Engineer: What is the target here, and what are we starting from? I have a DUF3194 domain-containing protein from Thermoprotei, possibly one domain of a longer chain, and an antibody Fv to bind it.
Target sequence: MQVKKIAENQKIKTIETTSNAISDFLETYVEKGLLKDYEISVNLSDDWPYTLDIEIICNPSPLASKELINDIIEKALSLGFEKAKEIFSEIGLIEV
Starting VH and VL: VH: EVQLVESGGGLVQPGGSLRLSCAASGFTLRSYYTHWVRQAPGKGLEWVAAIRTRAGTTYYADSVKGRFTISADTSKNTAYLQMNSLRAEDTAVYYCSRSRKNQGLDVWGQGTLVTVSS VL: DIQMTQSPSSLSASVGDRVTITCRASQDINIKLAWYQQKPGKAPKLLIYSISLLYSGVPSRFSGSRSGTDFTLTISSLQPEDFATYYCQQSYNYPWTFGQGTKVEIK

Analyst: The modelled site combines helix and strand. The light chain covers a helical patch around target I12, I15 and E16, while the heavy chain reaches target E27, E31, D37 and E39. So there is a small greasy patch beside a strongly acidic surface, and the starting heavy chain meets the acids with H:R30, H:R52, H:R54 and H:K101. Binder numbers run sequentially along each chain. The structures are models, and every verdict on binding comes from a computed estimate of the interface, not from an experiment.

Engineer: The first step is H:N102S, in CDR-H3. What does N102 do beforehand?

Analyst: It only grazes target E39. The substitution is expected to leave affinity about where it was, so the starting design remains the current lead. S102 has no steady target contact. Elsewhere, L:K32 gains an H-bond to the backbone of target I40, and H:R100 loses its salt bridge with target D24. Swapping one small polar residue for another probably matters little where contact is so slight.

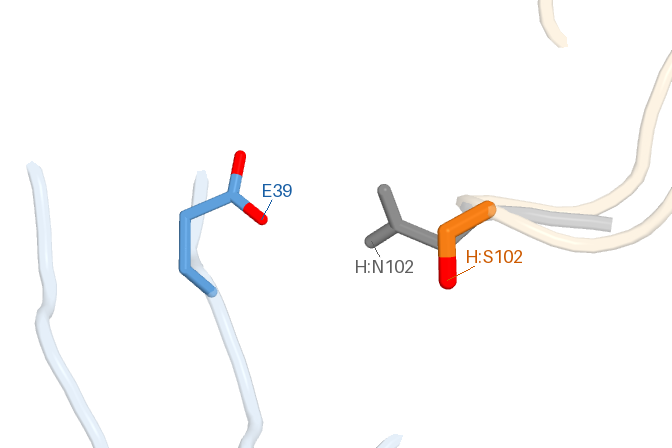
Close-up of H:N102S with target residue E39; the old side chain is gray, the new one orange and the target blue. Each close-up shows one of several predicted models, with close polar atoms joined by dashes; the discussion ignores those that don't recur across predictions.

Engineer: Next is H:R100K, also in CDR-H3. What is R100 holding?

Analyst: A salt bridge with target D24. In the prediction, K100 comes out far ahead, and it is carried forward in the new current lead. Yet K100 makes no steady target contact, and H:Q103 loses its H-bonds to target E16 and N20. The positive charge is kept, but the listed contacts do not explain the gain.

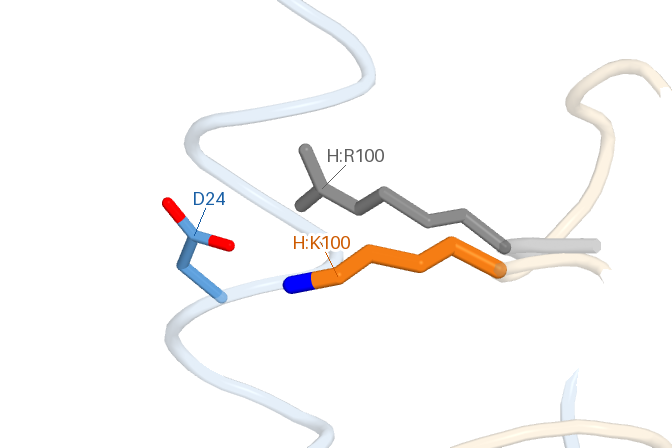
Close-up of H:R100K with target residue D24.

Engineer: Then L:I51L, in CDR-L2. Where does I51 sit?

Analyst: Against target I12, in the greasy patch. The model rates L51 much less likely to bind, and the current lead stays. L51 still rests on I12, while H:Q103 regains its H-bonds to E16 and N20 and L:K32 forms a salt bridge with E16. Against that, H:Y33 no longer lies against target D37, and the H-bonds from H:T57 to the K36 backbone and from L:N30 to the V42 backbone disappear. Leucine is the same size but branches differently, so a poorer fit is a plausible cause.

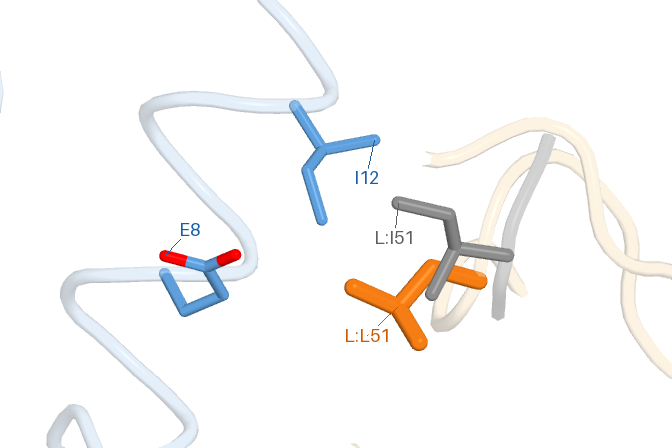
Close-up of L:I51L with target residues E8 and I12.

Engineer: What about H:A55D, in CDR-H2?

Analyst: A55 nestles against target K36. Putting aspartate there is expected to hurt badly, so it is not kept. D55 merely brushes K36. H:R54 gains a salt bridge with target E27 but gives up its H-bond to the E31 backbone, H:Y33 loses both its H-bond to and its packing against D37, and H:Q103 picks up N20. A likely reason is that a new negative charge suits this acidic neighborhood poorly, even with K36 nearby.

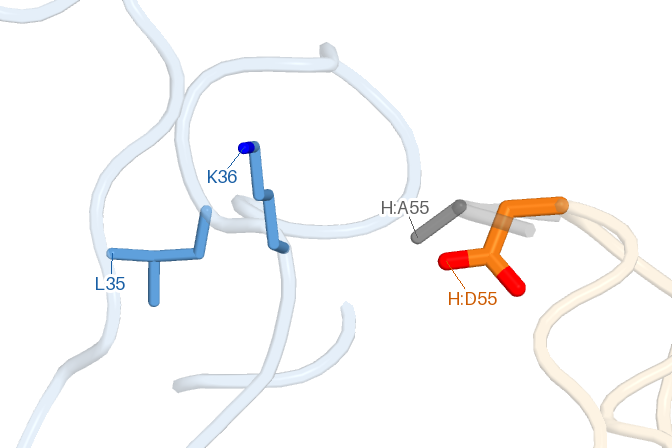
Close-up of H:A55D with target residues L35 and K36.

Engineer: The same position again, now H:A55P. Does the starting point differ?

Analyst: No, A55 still lies against K36 in the current lead. Proline comes out behind in the prediction, and alanine stays. P55 keeps the K36 contact, H:R52 gains a salt bridge with E31 and H:Q103 an H-bond to N20, but H:Y33 stops packing against D37. Proline stiffens the backbone, which may disturb the loop.

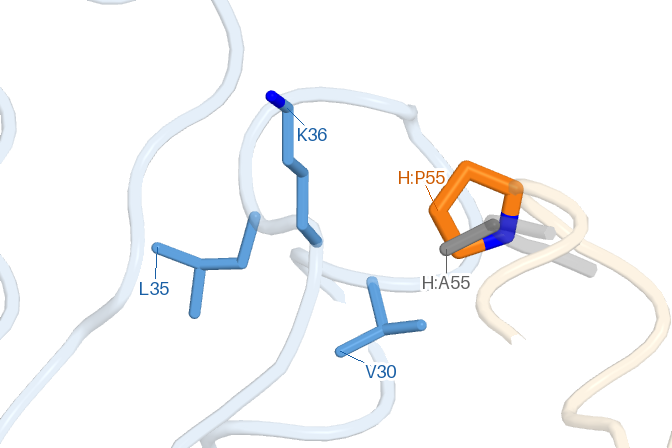
Close-up of H:A55P with target residues V30, L35 and K36.

Engineer: H:Y59T is next, in CDR-H2. What is Y59's role?

Analyst: It H-bonds to target D37. Threonine is expected to reduce affinity, and the lead is unchanged. T59 has no steady contact with the target, H:Y33 loses its packing on D37, and H:T57 loses its H-bond to the K36 backbone. Threonine is much shorter than tyrosine, so it probably cannot reach D37.

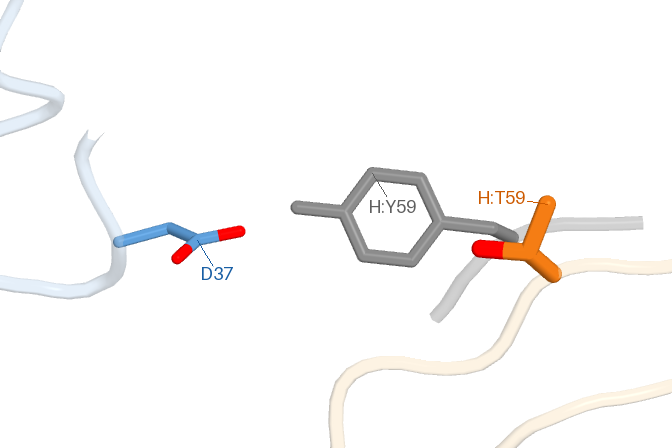
Close-up of H:Y59T with target residue D37.

Engineer: Now a framework residue, L:Y49L. Does Y49 meet the target at all?

Analyst: Only faintly, at target E16. Even so, by the model the leucine version is far less likely to bind, and Y49 is retained. L49 has the same faint contact. H:R54 trades its H-bond to the E31 backbone for a salt bridge with E31, and H:Q103 regains E16 and N20, while H:Y33 loses its packing on D37 and H:T57 its H-bond to the K36 backbone. The direct contact cannot account for so large a drop; losing the aromatic ring may unsettle the nearby loops.

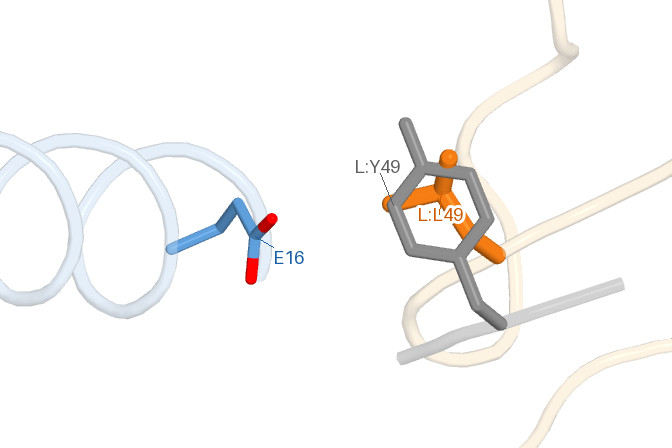
Close-up of L:Y49L with target residue E16.

Engineer: L:L53V, in CDR-L2?

Analyst: L53 rests against E16. With valine, predicted affinity is essentially unchanged, so the current lead stands. V53 just skims E16, as might be expected of a shorter side chain, and that contact appears to be worth little.

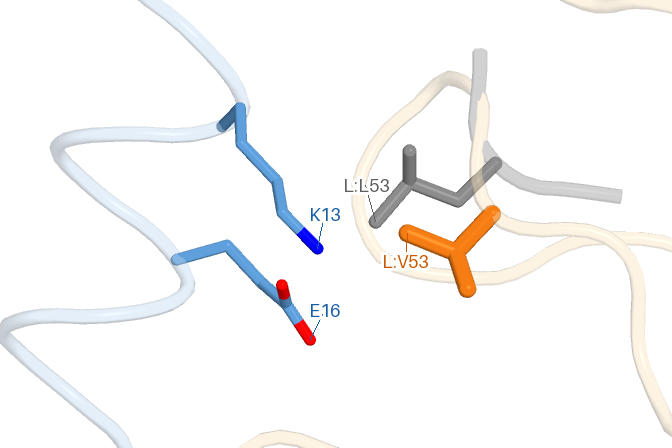
Close-up of L:L53V with target residues K13 and E16.

Engineer: H:Q103F puts an aromatic ring into CDR-H3. What does Q103 contribute in the current lead?

Analyst: No steady target contact, since its earlier H-bonds went when K100 came in. Phenylalanine is expected neither to help nor to hurt noticeably, and Q103 stays. F103 only glances off target N20. The added ring seems to find no greasy surface to settle on.

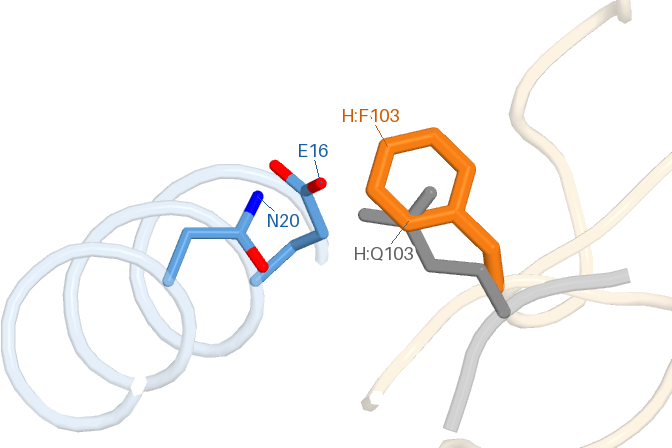
Close-up of H:Q103F with target residues E16 and N20.

Engineer: Back to position 59 with H:Y59H. What is at stake?

Analyst: The same H-bond between Y59 and D37. Histidine comes out behind, and tyrosine remains. H59 makes no steady target contact. H:R54 gains an H-bond to the V30 backbone, but H:Y33 again loses its packing on D37 and H:T57 its H-bond to the K36 backbone. Histidine is aromatic and polar but smaller, so reach may again be what is missing.

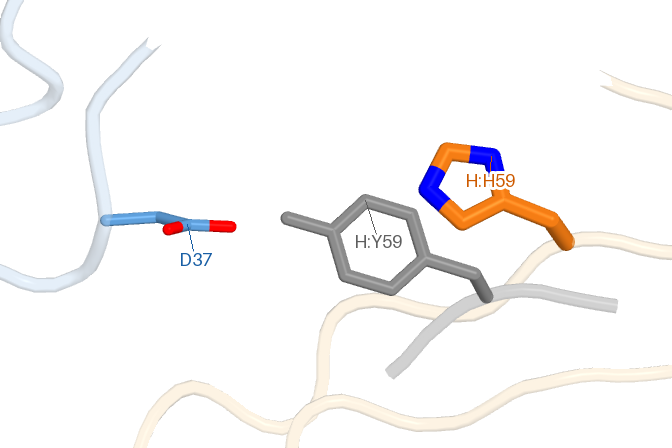
Close-up of H:Y59H with target residue D37.

Engineer: L:K32V, in CDR-L1?

Analyst: K32 lightly touches target I40. Valine is expected to reduce affinity, so lysine is kept. V32 has no steady contact. Such a light touch hardly explains the loss by itself; removing a positive charge that faces an acidic target is a possible cause.

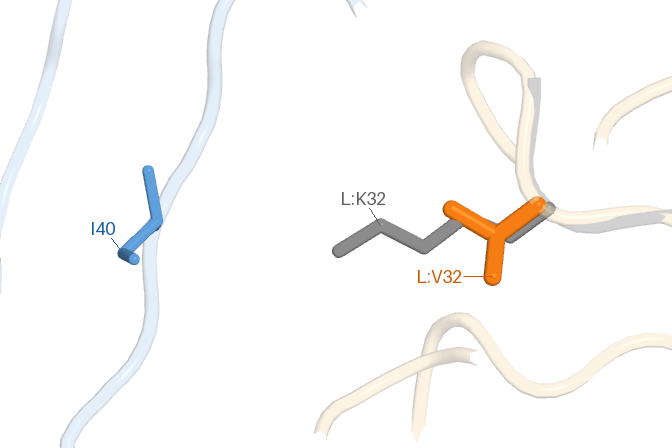
Close-up of L:K32V with target residue I40.

Engineer: And L:I31M, its neighbor?

Analyst: I31 is buried against target I12, I15 and E16. The model makes methionine much less likely to bind, and the lead does not move. M31 touches the same three residues, and E16 gains a salt bridge from L:K32 and an H-bond from L:S50, while H:Q103 gains N20. Across the interface, however, H:Y33 loses its H-bond and packing at D37, and H:A55 leaves K36. Methionine is longer and more flexible, so it may fill the patch less neatly.

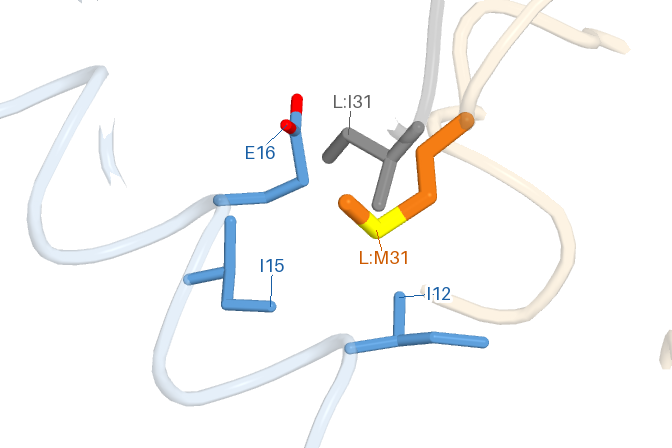
Close-up of L:I31M with target residues I12, I15 and E16.

Engineer: H:T57E, in CDR-H2. What does T57 do?

Analyst: It H-bonds to the backbone of K36. Glutamate is expected to hurt, and T57 stays. The whole pose shifts, leaving E57 without a steady target contact. H:R54 gains salt bridges with E27 and D37, and L:S50 an H-bond to E16, but H:R30 loses its salt bridge with E31 and H:Y33 both its contacts with D37. Repulsion between glutamate and the target's acids is a reasonable guess.

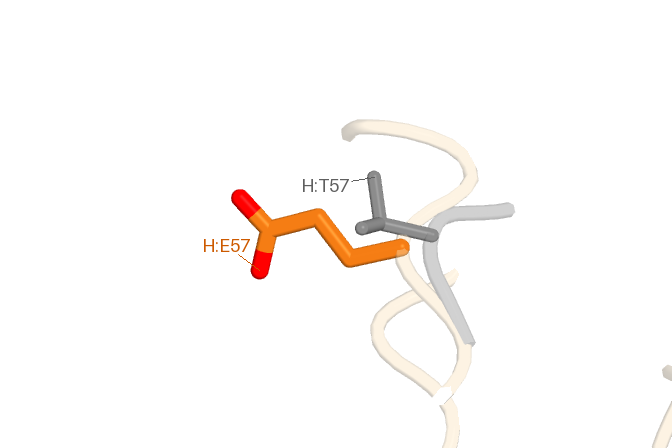
Close-up of H:T57E, with the old binder laid onto the new pose and no target residue close enough to be drawn.

Engineer: L:N30K, in CDR-L1?

Analyst: N30 H-bonds to target N43 and to the V42 backbone. Lysine comes out behind in the prediction, so asparagine is kept. K30 only brushes N43. H:Q103 gains E16 and N20 and L:S50 gains E16, while H:Y33 loses its packing on D37 and H:T57 its H-bond to the K36 backbone. The longer, charged side chain probably cannot replace asparagine's H-bonds.

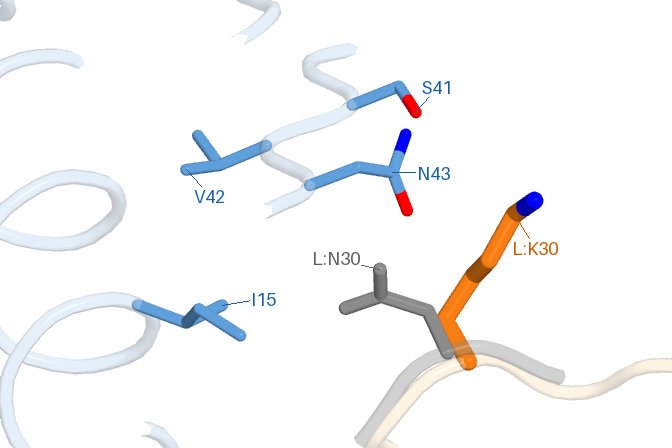
Close-up of L:N30K with target residues I15, S41, V42 and N43.

Engineer: H:Y33I, in CDR-H1. What does Y33 give the current lead?

Analyst: An H-bond to D37 and packing against it. Isoleucine is expected to enhance affinity, a plain gain, and it joins K100 in the new current lead. I33 has no steady target contact, but H:R52 now packs against D37. The smaller side chain may leave room for that arginine, whose charge suits an acid better.

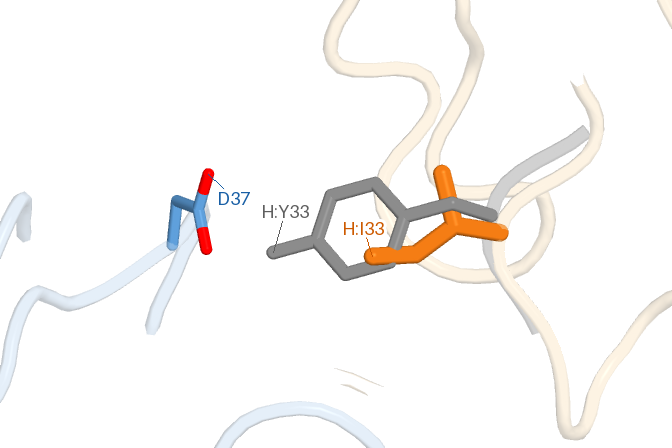
Close-up of H:Y33I with target residue D37.

Engineer: On that lead, L:S52A, in CDR-L2?

Analyst: S52 has a marginal contact with I12. Alanine makes no real difference to predicted affinity, and S52 stays. A52 has the same marginal contact, and H:T57 gains packing on K36. The serine hydroxyl seems to have no important job here.

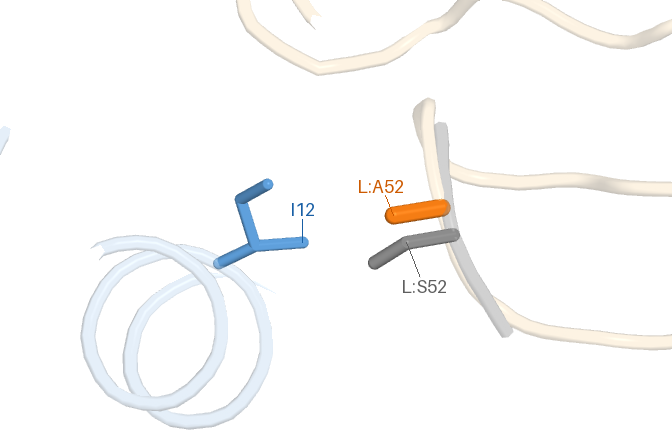
Close-up of L:S52A with target residue I12.

Engineer: H:T57N returns to position 57. What is T57 doing now?

Analyst: Still H-bonding to the K36 backbone. Asparagine is less likely to bind, by the model, so threonine remains. N57 lies against K36 without that H-bond, whose loss is the likeliest reason.

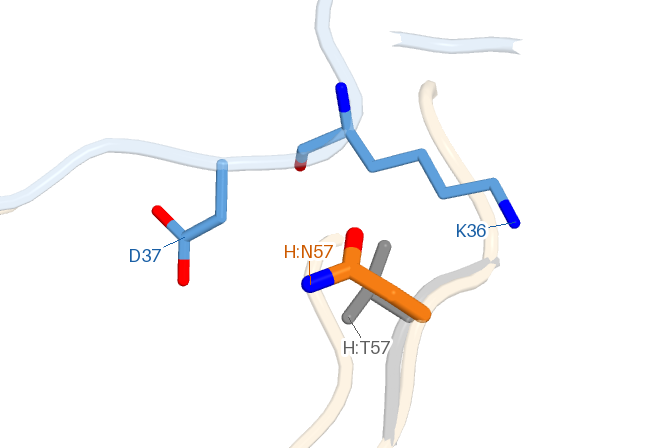
Close-up of H:T57N with target residues K36 and D37.

Engineer: And L:N93S, in CDR-L3?

Analyst: N93 has no steady target contact. Serine is expected to bind about equally well, and the lead is unchanged. S93 makes no steady contact either, so a small polar swap away from the target plausibly changes little.

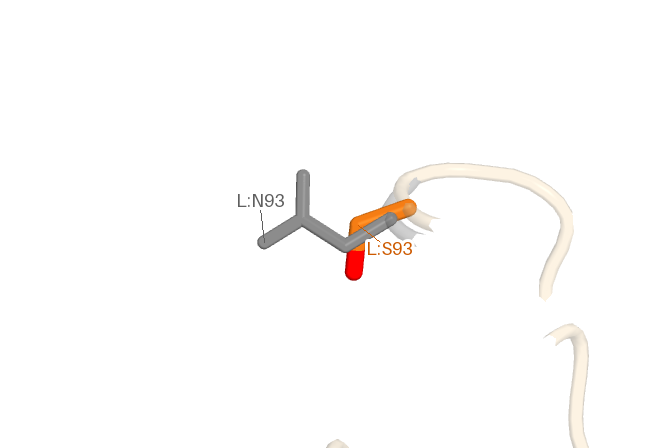
Close-up of L:N93S, with no target residue close enough to be drawn.

Engineer: Which design is best overall, then?

Analyst: The one carrying H:R100K and H:Y33I, predicted to bind far better than the start, with moderate confidence in its modelled interface.
Final VH and VL: VH: EVQLVESGGGLVQPGGSLRLSCAASGFTLRSYITHWVRQAPGKGLEWVAAIRTRAGTTYYADSVKGRFTISADTSKNTAYLQMNSLRAEDTAVYYCSRSKKNQGLDVWGQGTLVTVSS VL: DIQMTQSPSSLSASVGDRVTITCRASQDINIKLAWYQQKPGKAPKLLIYSISLLYSGVPSRFSGSRSGTDFTLTISSLQPEDFATYYCQQSYNYPWTFGQGTKVEIK

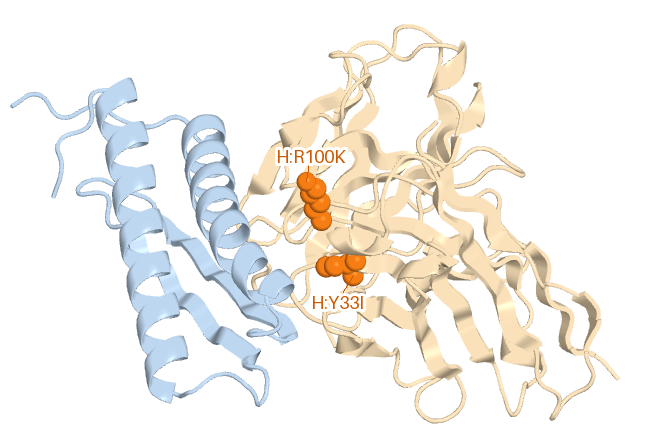
The whole final complex, target pale blue and binder pale orange, with the side chains that differ from the start as orange spheres.

Engineer: So what does this target want from a binder?

Analyst: The predictions favor positive charge facing the acids. In the final model H:R30 pairs with E31, H:R52 with E27 and D37, and H:K101 with D37 and E39, though none of these three was varied. At H:100 lysine is favored over arginine, for reasons the contacts leave open. At H:33, isoleucine is favored over tyrosine.

Around K36 and D37, the predictions favor small alanine at H:55 over aspartate or proline, threonine at H:57 over glutamate or asparagine, and tyrosine at H:59 over threonine or histidine. New acids are best avoided here: both that were tried, at H:55 and H:57, are expected to hurt.

On the light chain, isoleucine at L:31 and L:51 suits the patch around I12, and even similar greasy residues fare much worse. Asparagine at L:30, lysine at L:32 and tyrosine at L:49 are also worth keeping. L:52, L:53 and L:93 tolerate the single changes tried, as does H:103. H:N102 tolerated serine in the starting design, but in the final model it H-bonds to N20, S23 and the S19 backbone, so that freedom may no longer hold.